The binder covered a patch of the target made mostly of β-strands. Two stretches of strand offered backbone groups for hydrogen bonding, and around them lay isoleucine, leucine, valine and aromatic side chains, interspersed with lysines. The target was an SMP-30/Gluconolactonase/LRE-like region domain-containing protein from leotiomyceta, and the sequence used may represent one domain of it.

Target sequence: MEAELPFAHEAGVYFPDQDSLFVTSNRCKIQEIDDDAIMIHKLVRERDGKWTKSKIDADIPMANGGVNYLNGVLFCAQGHHSTKGGLVLMDARPPYRVQTLVNSYHGRRFNSLNDVVIKSDGSVWFTDPVYGSEQGFCPKPQLPNQLYRFEPDTGNIRAVADGFGRPNGLCFSPDEQTLYVTDTDWVHGDGTIDDTRASTIYAFDVIQRSGADFLANRRVFAMADTGIPDGIKCDTVGNVFSGCGDGLNVWSAGGTLIGKILVPGGVANFCFGRSGELFLLNETKFWVAKIASSIRGALLEGMGIGCDESKQK

Starting design, a 67-residue minibinder: MTIRIIVLEPRRFPPVRIVEVVQDGVDGRVDEVEVDEDDLAAGDEIVIDIEVDGDRARARARIRRRR

Predicted starting complex, target first:
Amino acid sequence: MEAELPFAHEAGVYFPDQDSLFVTSNRCKIQEIDDDAIMIHKLVRERDGKWTKSKIDADIPMANGGVNYLNGVLFCAQGHHSTKGGLVLMDARPPYRVQTLVNSYHGRRFNSLNDVVIKSDGSVWFTDPVYGSEQGFCPKPQLPNQLYRFEPDTGNIRAVADGFGRPNGLCFSPDEQTLYVTDTDWVHGDGTIDDTRASTIYAFDVIQRSGADFLANRRVFAMADTGIPDGIKCDTVGNVFSGCGDGLNVWSAGGTLIGKILVPGGVANFCFGRSGELFLLNETKFWVAKIASSIRGALLEGMGIGCDESKQK
Amino acid sequence: MTIRIIVLEPRRFPPVRIVEVVQDGVDGRVDEVEVDEDDLAAGDEIVIDIEVDGDRARARARIRRRR
Repeated sequence: MEAELPFAHEAGVYFPDQDSLFVTSNRCKIQEIDDDAIMIHKLVRERDGKWTKSKIDADIPMANGGVNYLNGVLFCAQGHHSTKGGLVLMDARPPYRVQTLVNSYHGRRFNSLNDVVIKSDGSVWFTDPVYGSEQGFCPKPQLPNQLYRFEPDTGNIRAVADGFGRPNGLCFSPDEQTLYVTDTDWVHGDGTIDDTRASTIYAFDVIQRSGADFLANRRVFAMADTGIPDGIKCDTVGNVFSGCGDGLNVWSAGGTLIGKILVPGGVANFCFGRSGELFLLNETKFWVAKIASSIRGALLEGMGIGCDESKQK
Repeated sequence: MTIRIIVLEPRRFPPVRIVEVVQDGVDGRVDEVEVDEDDLAAGDEIVIDIEVDGDRARARARIRRRR
């Protein structure tokens, strides 16, 4: 019999008030329906310190990345042959109701949304690579591999960067003057690997032009030396963390590798918890790493929903 | 199982202090593992050996010097 379910693959969306996080599984073949599925699990740290895992039955087609939004989880739904993907907001508490915020670019279906981040002005930034088509569960793509900016309040959507191989994770620097975007072209959805293709973290300047956000000055920030830089997030001082083929890799804001947490099987995505906590998604395993208590995730801190009782270790 | 933490710039990447593992079927809460942060030099590794014995997990931490 094969090993445990790979429940800990993507997302990683932590809620301090529940001491819990939501994760999405790796792609699983469901024999009863002869089709692929992605499961959503809620991981809860109980008062005695033990973790419980429960499956969430929410109608989100092939969910992948996600982020805290409006006291819920905003998921990237990759979609399926039968159902359009999009940005889907799920409640963080039972009965986990869902609401689709956007599912097309002016009537053209997205490819297979991968990851998402919220800027402090409420705009939603997300990547749309072709992995779903390459993995056989989405139809032929209708859009380029690109990055979008969406305004939930108005419904306005703009493509804001292109020229990627496979855009994957993304996060803002703490001051939101830089956007980091990973390009994982090194691996295609059919599993083929090409060492001459990007396994790269790009950095963009976020600038204001004509009253709107634009991305400028694209540059290589760093390259993952093992596998791909998948999930990506900053701490409050601007260090850049990314889940890679050998584990969690950490760079200074200047692009210098400053350390790694090497985990057999690697880390696809992760999130920060309370001060000093990292939740690492390692497929069939979920790890809690405690680093210096002064280290906090920039996203939760900026949203004002973090809990920082242990920050002055 | 072995987790390795590579610290290339100790003053920028503070050392990992505690590692807990949670995996399906094993609730492996690991006791707090402490390392003397002042002893770390660039290129040192913190090696955490995790041993599962039934439904318990234990961890030992040591510094492996770059020599």

The binder met this surface mainly through its first two strands and the loop between them. The first strand and the start of the loop ran along target residues I258 to L262, while the second strand paired with target residues F286 to K290. All structures here were computed models, and every binding outcome was predicted from them rather than measured. Each trial made one substitution in the current lead, the best design up to that point, and was judged against it.

## Trial 1: I18E

Binder residue I18, in the second strand, shared a backbone hydrogen bond with target K290 and rested against it. Replacing it with glutamate was predicted to be harmless but no improvement, so the starting design remained the current lead.

E18 kept both interactions with K290. Elsewhere, binder F13 gained contacts with target F241 and I291, and binder I50 lost touch with target W287. A backbone hydrogen bond does not require a particular side chain, which may explain the tolerance in this design.

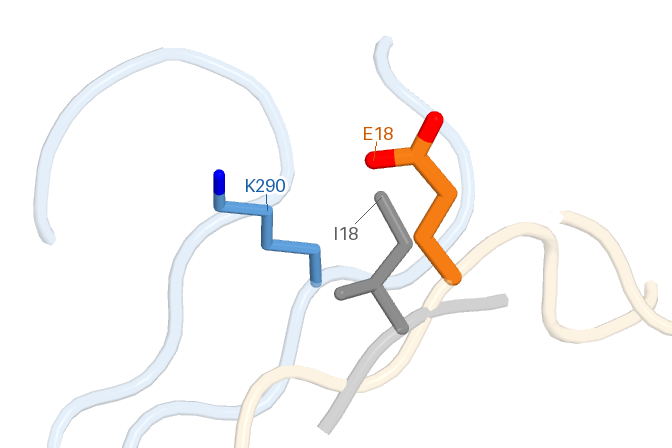
I18E beside target K290, with the old side chain in gray, the new one in orange and the target in blue. Each close-up shows one of several predicted models, with close polar atoms joined by dashes; the text counts only contacts that most of the models share.

## Trial 2: D24Y

In the loop after the second strand, binder D24 formed a salt bridge with target K53. With tyrosine in its place, predicted affinity was about the same, and the substitution was not kept.

Y24 lay against K53 without the charge pairing. Either the salt bridge contributed little, or contact between the ring and the lysine made up for its loss.

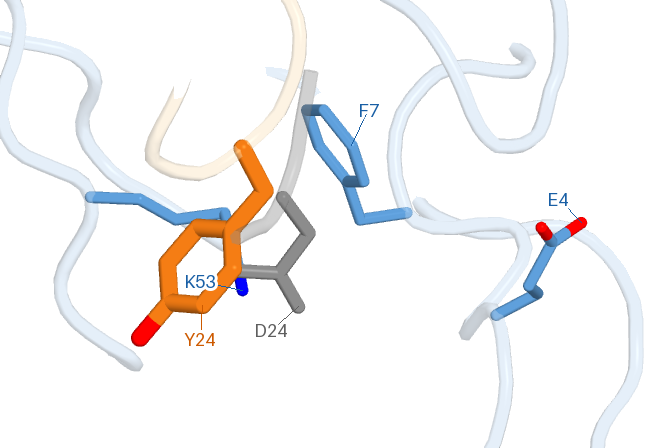
D24Y with target residues E4, F7 and K53.

## Trial 3: L8V

Binder L8, in the loop after the first strand, touched target L257 and I258 and made a backbone hydrogen bond with I258. Shortening it to valine was computed to be neutral, leaving the current lead unchanged.

V8 preserved these interactions and also touched target G259, although binder I3, V16 and V19 lost contact with target V263, I261 and W287, respectively. A smaller nonpolar side chain was apparently enough for this spot.

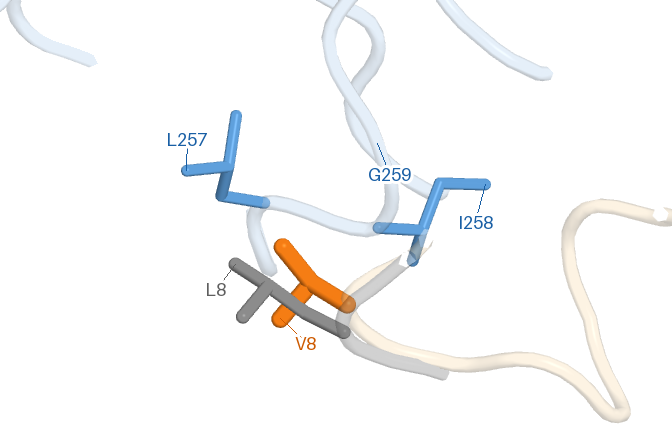
L8V with target residues L257, I258 and G259.

## Trial 4: V21M

Binder V21, in the second strand, sat against target W287 and was changed to methionine. The variant was predicted to bind far more tightly and became the current lead.

M21 contacted target K285 as well as W287. Contacts also shifted along the strand: binder I18 gave up its backbone hydrogen bond with target K290 and settled against W287 and A289, while binder R17 came to rest on K290. Binder I5 and P14 lost their packing with target I261 and I295, respectively. Methionine is longer and more flexible than valine, so it could plausibly cover both the tryptophan ring and the hydrocarbon part of the lysine. The new packing around I18 may have supplied some of the gain.

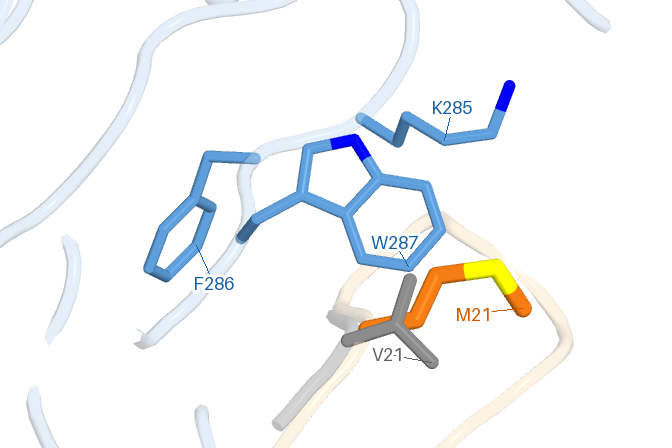
V21M with target residues K285, F286 and W287.

## Trial 5: I18E

Glutamate was tried again at binder position 18, now in the design carrying M21, where the isoleucine lay against target W287 and A289. It was computed to be strongly unfavorable, and I18 was retained.

E18 made a backbone hydrogen bond and a salt bridge with target K290 but no longer touched W287 or A289. Binder V19 also lost its backbone hydrogen bond with target V288. The charge pair apparently could not repay the lost nonpolar packing and strand pairing. The same substitution had been predicted to be harmless in trial 1, probably because I18 did not yet have this packing role.

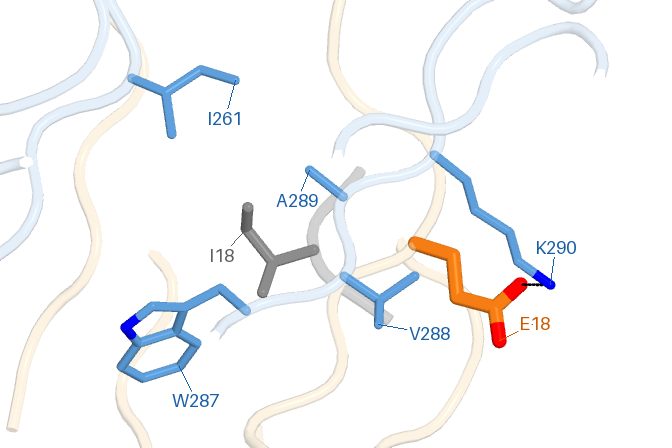
I18E with target residues I261, W287, V288, A289 and K290.

## Trial 6: L8N

Asparagine, similar in size to leucine but polar, replaced binder L8 where it met target L257 and I258. Predicted affinity was lower, so the leucine stayed.

N8 kept the backbone hydrogen bond and contact with I258, but exchanged packing against L257 for a hydrogen bond to its backbone. Binder I18 also came away from target W287. Taken with the tolerance of valine, this suggested that nonpolar character mattered more than exact size at position 8. An amide must shed water to enter an interface, and a new hydrogen bond does not always cover that cost.

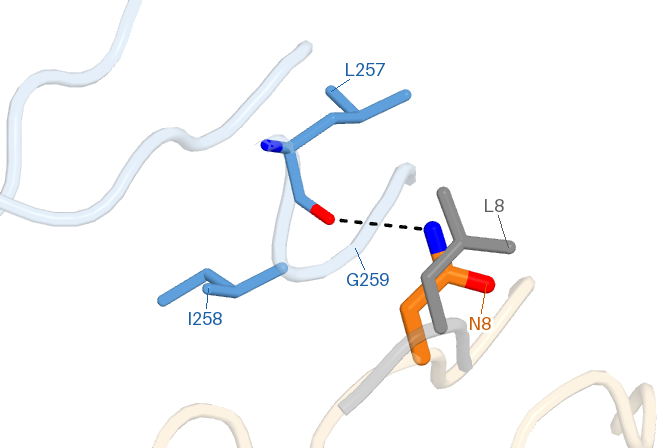
L8N with target residues L257, I258 and G259.

## Trial 7: E9I

The next binder loop residue, E9, touched target I258 and was hydrogen bonded to it through the backbone. Substituting isoleucine was expected to hurt severely, and the current lead stood.

The variant could not be placed reliably on the target, so there were no new contacts to interpret. One possibility is that a β-branched side chain disfavored the loop shape needed for the backbone bond. Losing a negative charge near target K260 might also have mattered.

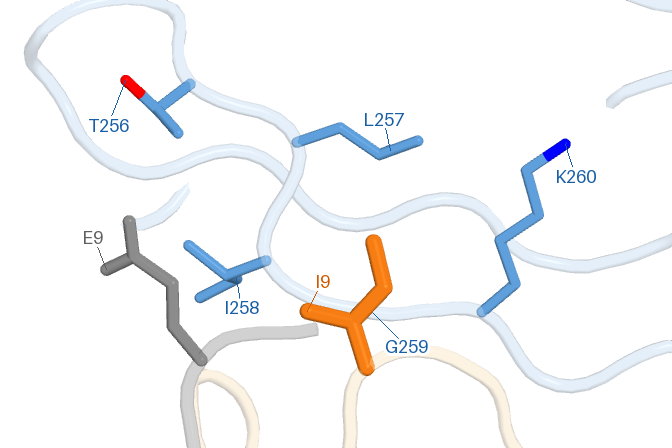
E9I laid onto the earlier design's pose, with target residues T256 through K260.

## Trial 8: I18L

Binder I18, still against target W287 and A289, was exchanged for its isomer leucine. This variant was predicted to bind more weakly and was set aside.

Much like glutamate in trial 5, L18 left W287 and A289 for contact and a backbone hydrogen bond with target K290, and binder V19 again lost its backbone bond to target V288. Hydrophobicity alone therefore seemed insufficient. With M21 present, the site appeared to prefer the shape of isoleucine, whose β-branching also suits a strand.

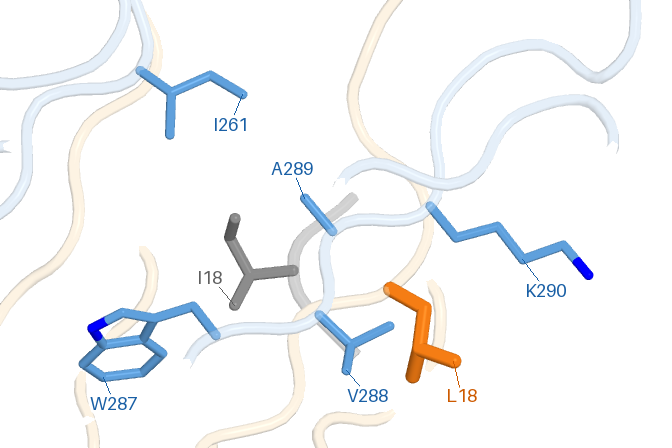
I18L with target residues I261, W287, V288, A289 and K290.

## Trial 9: P14F

Binder P14, in the loop leading into the second strand, only grazed target I291, A292 and I295. Phenylalanine here was predicted to be harmful and was not adopted.

Despite its size, F14 merely brushed I291 and A292, while binder I18 lost its packing with target W287 and A289. Proline restricts the backbone, so its value may have lain in shaping the loop and positioning the strand that followed.

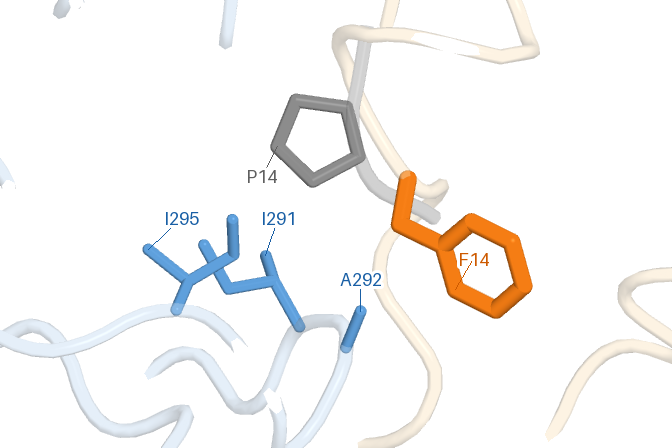
P14F with target residues I291, A292 and I295.

## Trial 10: I3K

In the first strand, binder I3 nestled against target V263 and W287. When it was changed to lysine, predicted affinity was far lower, and the isoleucine was kept.

Modeling gave no dependable bound arrangement for this variant. Judging from the old contacts, the likely problem was a charged group placed among nonpolar side chains, where it would be poorly solvated.

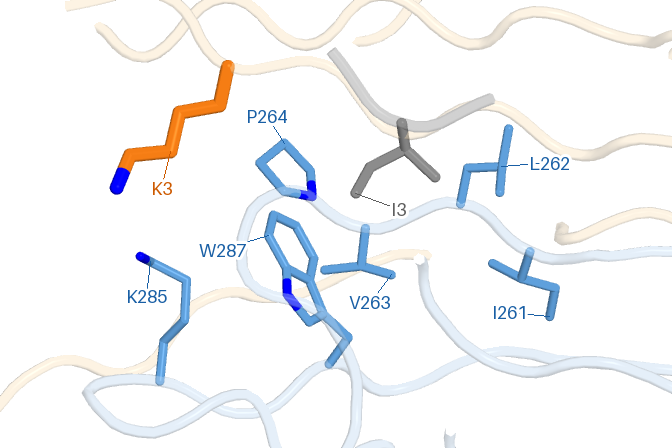
I3K laid onto the earlier design's pose, with target residues including V263, P264 and W287.

## Trial 11: I3Y

Tyrosine was next to replace binder I3 at its contact with target V263 and W287. The substitution was computed to be highly unfavorable, and the current lead did not change.

Y3 still touched both residues and reached target P264, but binder M1 lost its own contact with P264, and binder R12 lost a hydrogen bond to target S252. The ring may have been too bulky to fit without disturbing the binder's position. Both replacements for I3 were longer and had polar tips, suggesting a preference for a compact aliphatic residue.

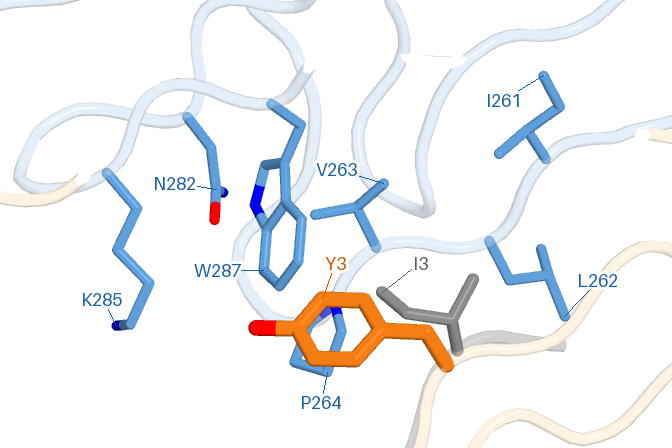
I3Y with target residues including V263, P264, N282 and W287.

## Trial 12: I6L

Binder I6, in the first strand, made a backbone hydrogen bond with target K260 and leaned on target L262. Changing it to leucine was predicted to be helpful, and the V21M/I6L design became the current lead.

L6 retained the backbone bond and now packed against K260 instead of L262. Elsewhere, binder R12 lost contact with target S252, and a salt bridge between binder D27 and target K50 disappeared. Leucine branches farther from the backbone and may have fitted better along the lysine's hydrocarbon chain, though the contacts alone did not clearly explain the gain.

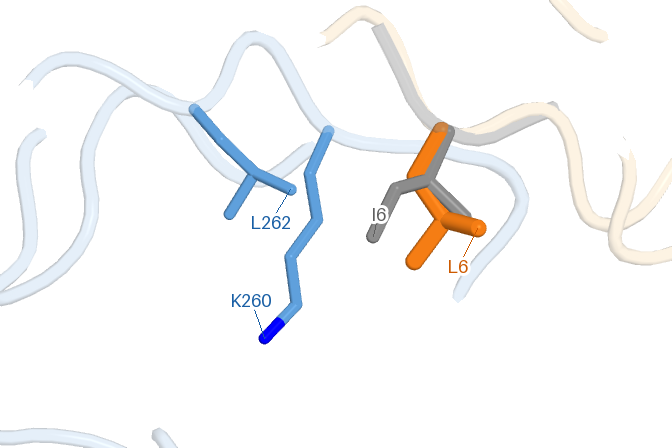
I6L with target residues K260 and L262.

## Trial 13: R17E

Binder R17, in the second strand, lay along target K290 and shared a backbone hydrogen bond with it. Reversing its charge with glutamate was expected to hurt, so arginine was retained.

E17 kept only the backbone bond and formed no salt bridge with the lysine. Binder V16 lost contact with target I261, and binder I18 with target W287 and A289. The long arginine side chain probably supplied packing that helped hold this part of the strand in place, a role that an opposite charge did not fill.

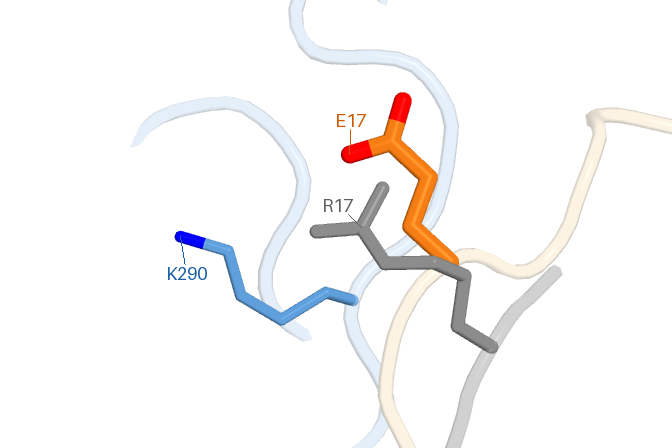
R17E with target residue K290.

## Trial 14: V16W

At the start of the second strand, binder V16 contacted target I261 and I291. With tryptophan there, the design was predicted to bind more weakly, and valine stayed.

W16 kept those partners and added target L278, A289 and K290. However, binder I18 left W287 and A289, and binder V19 lost its backbone hydrogen bond with target V288. The large ring seemed to gain its contacts at the expense of the rest of the strand.

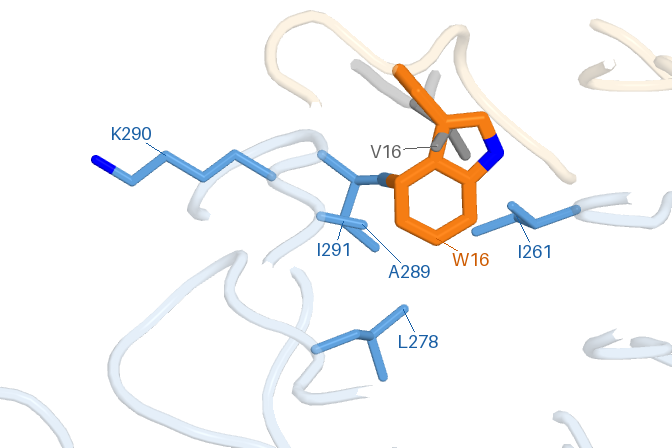
V16W with target residues I261, L278, A289, K290 and I291.

## Final design and target preferences

The best design overall carried I6L/V21M. It was predicted to bind far more tightly than the starting design, and its interface was modeled with confidence.

Final sequence: MTIRILVLEPRRFPPVRIVEMVQDGVDGRVDEVEVDEDDLAAGDEIVIDIEVDGDRARARARIRRRR

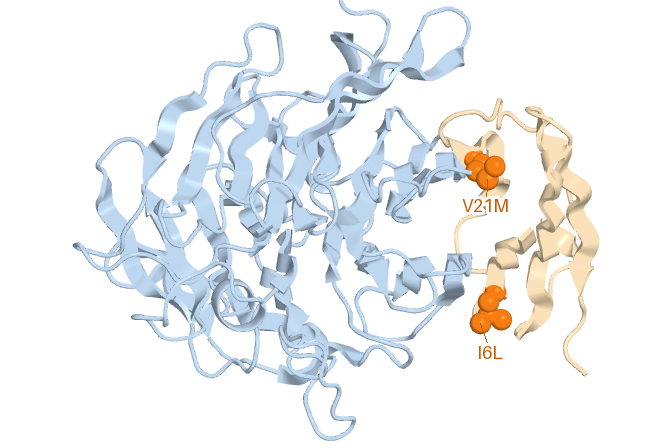
The whole final complex, with the target in pale blue, the binder in pale orange and the side chains changed by I6L/V21M as orange spheres.

The predictions favored a binder that paired its backbone with target I258, K260 and L262 on one side and F286, V288 and K290 on the other, while gathering nonpolar side chains around target W287. In that cluster, the preferred binder residues were a compact isoleucine at position 3, a flexible methionine at 21 and, once the methionine was present, isoleucine at 18. Elsewhere on the binder, they favored leucine at 6, leucine or valine at 8, a small nonpolar residue at 16 and arginine at 17, with E9 and P14 retained in the loop. Position 24 accepted either aspartate or tyrosine.

The predictions disfavored lysine at binder position 3, asparagine at 8, isoleucine at 9, glutamate at 17 and aromatic rings at 3, 14 or 16. With M21 present, they also disfavored glutamate or leucine at 18. Many of the variants with lower predicted affinity had lost the packing of binder I18 against target W287, so preserving the fit of the second strand appeared to be worth more than adding a local contact or salt bridge.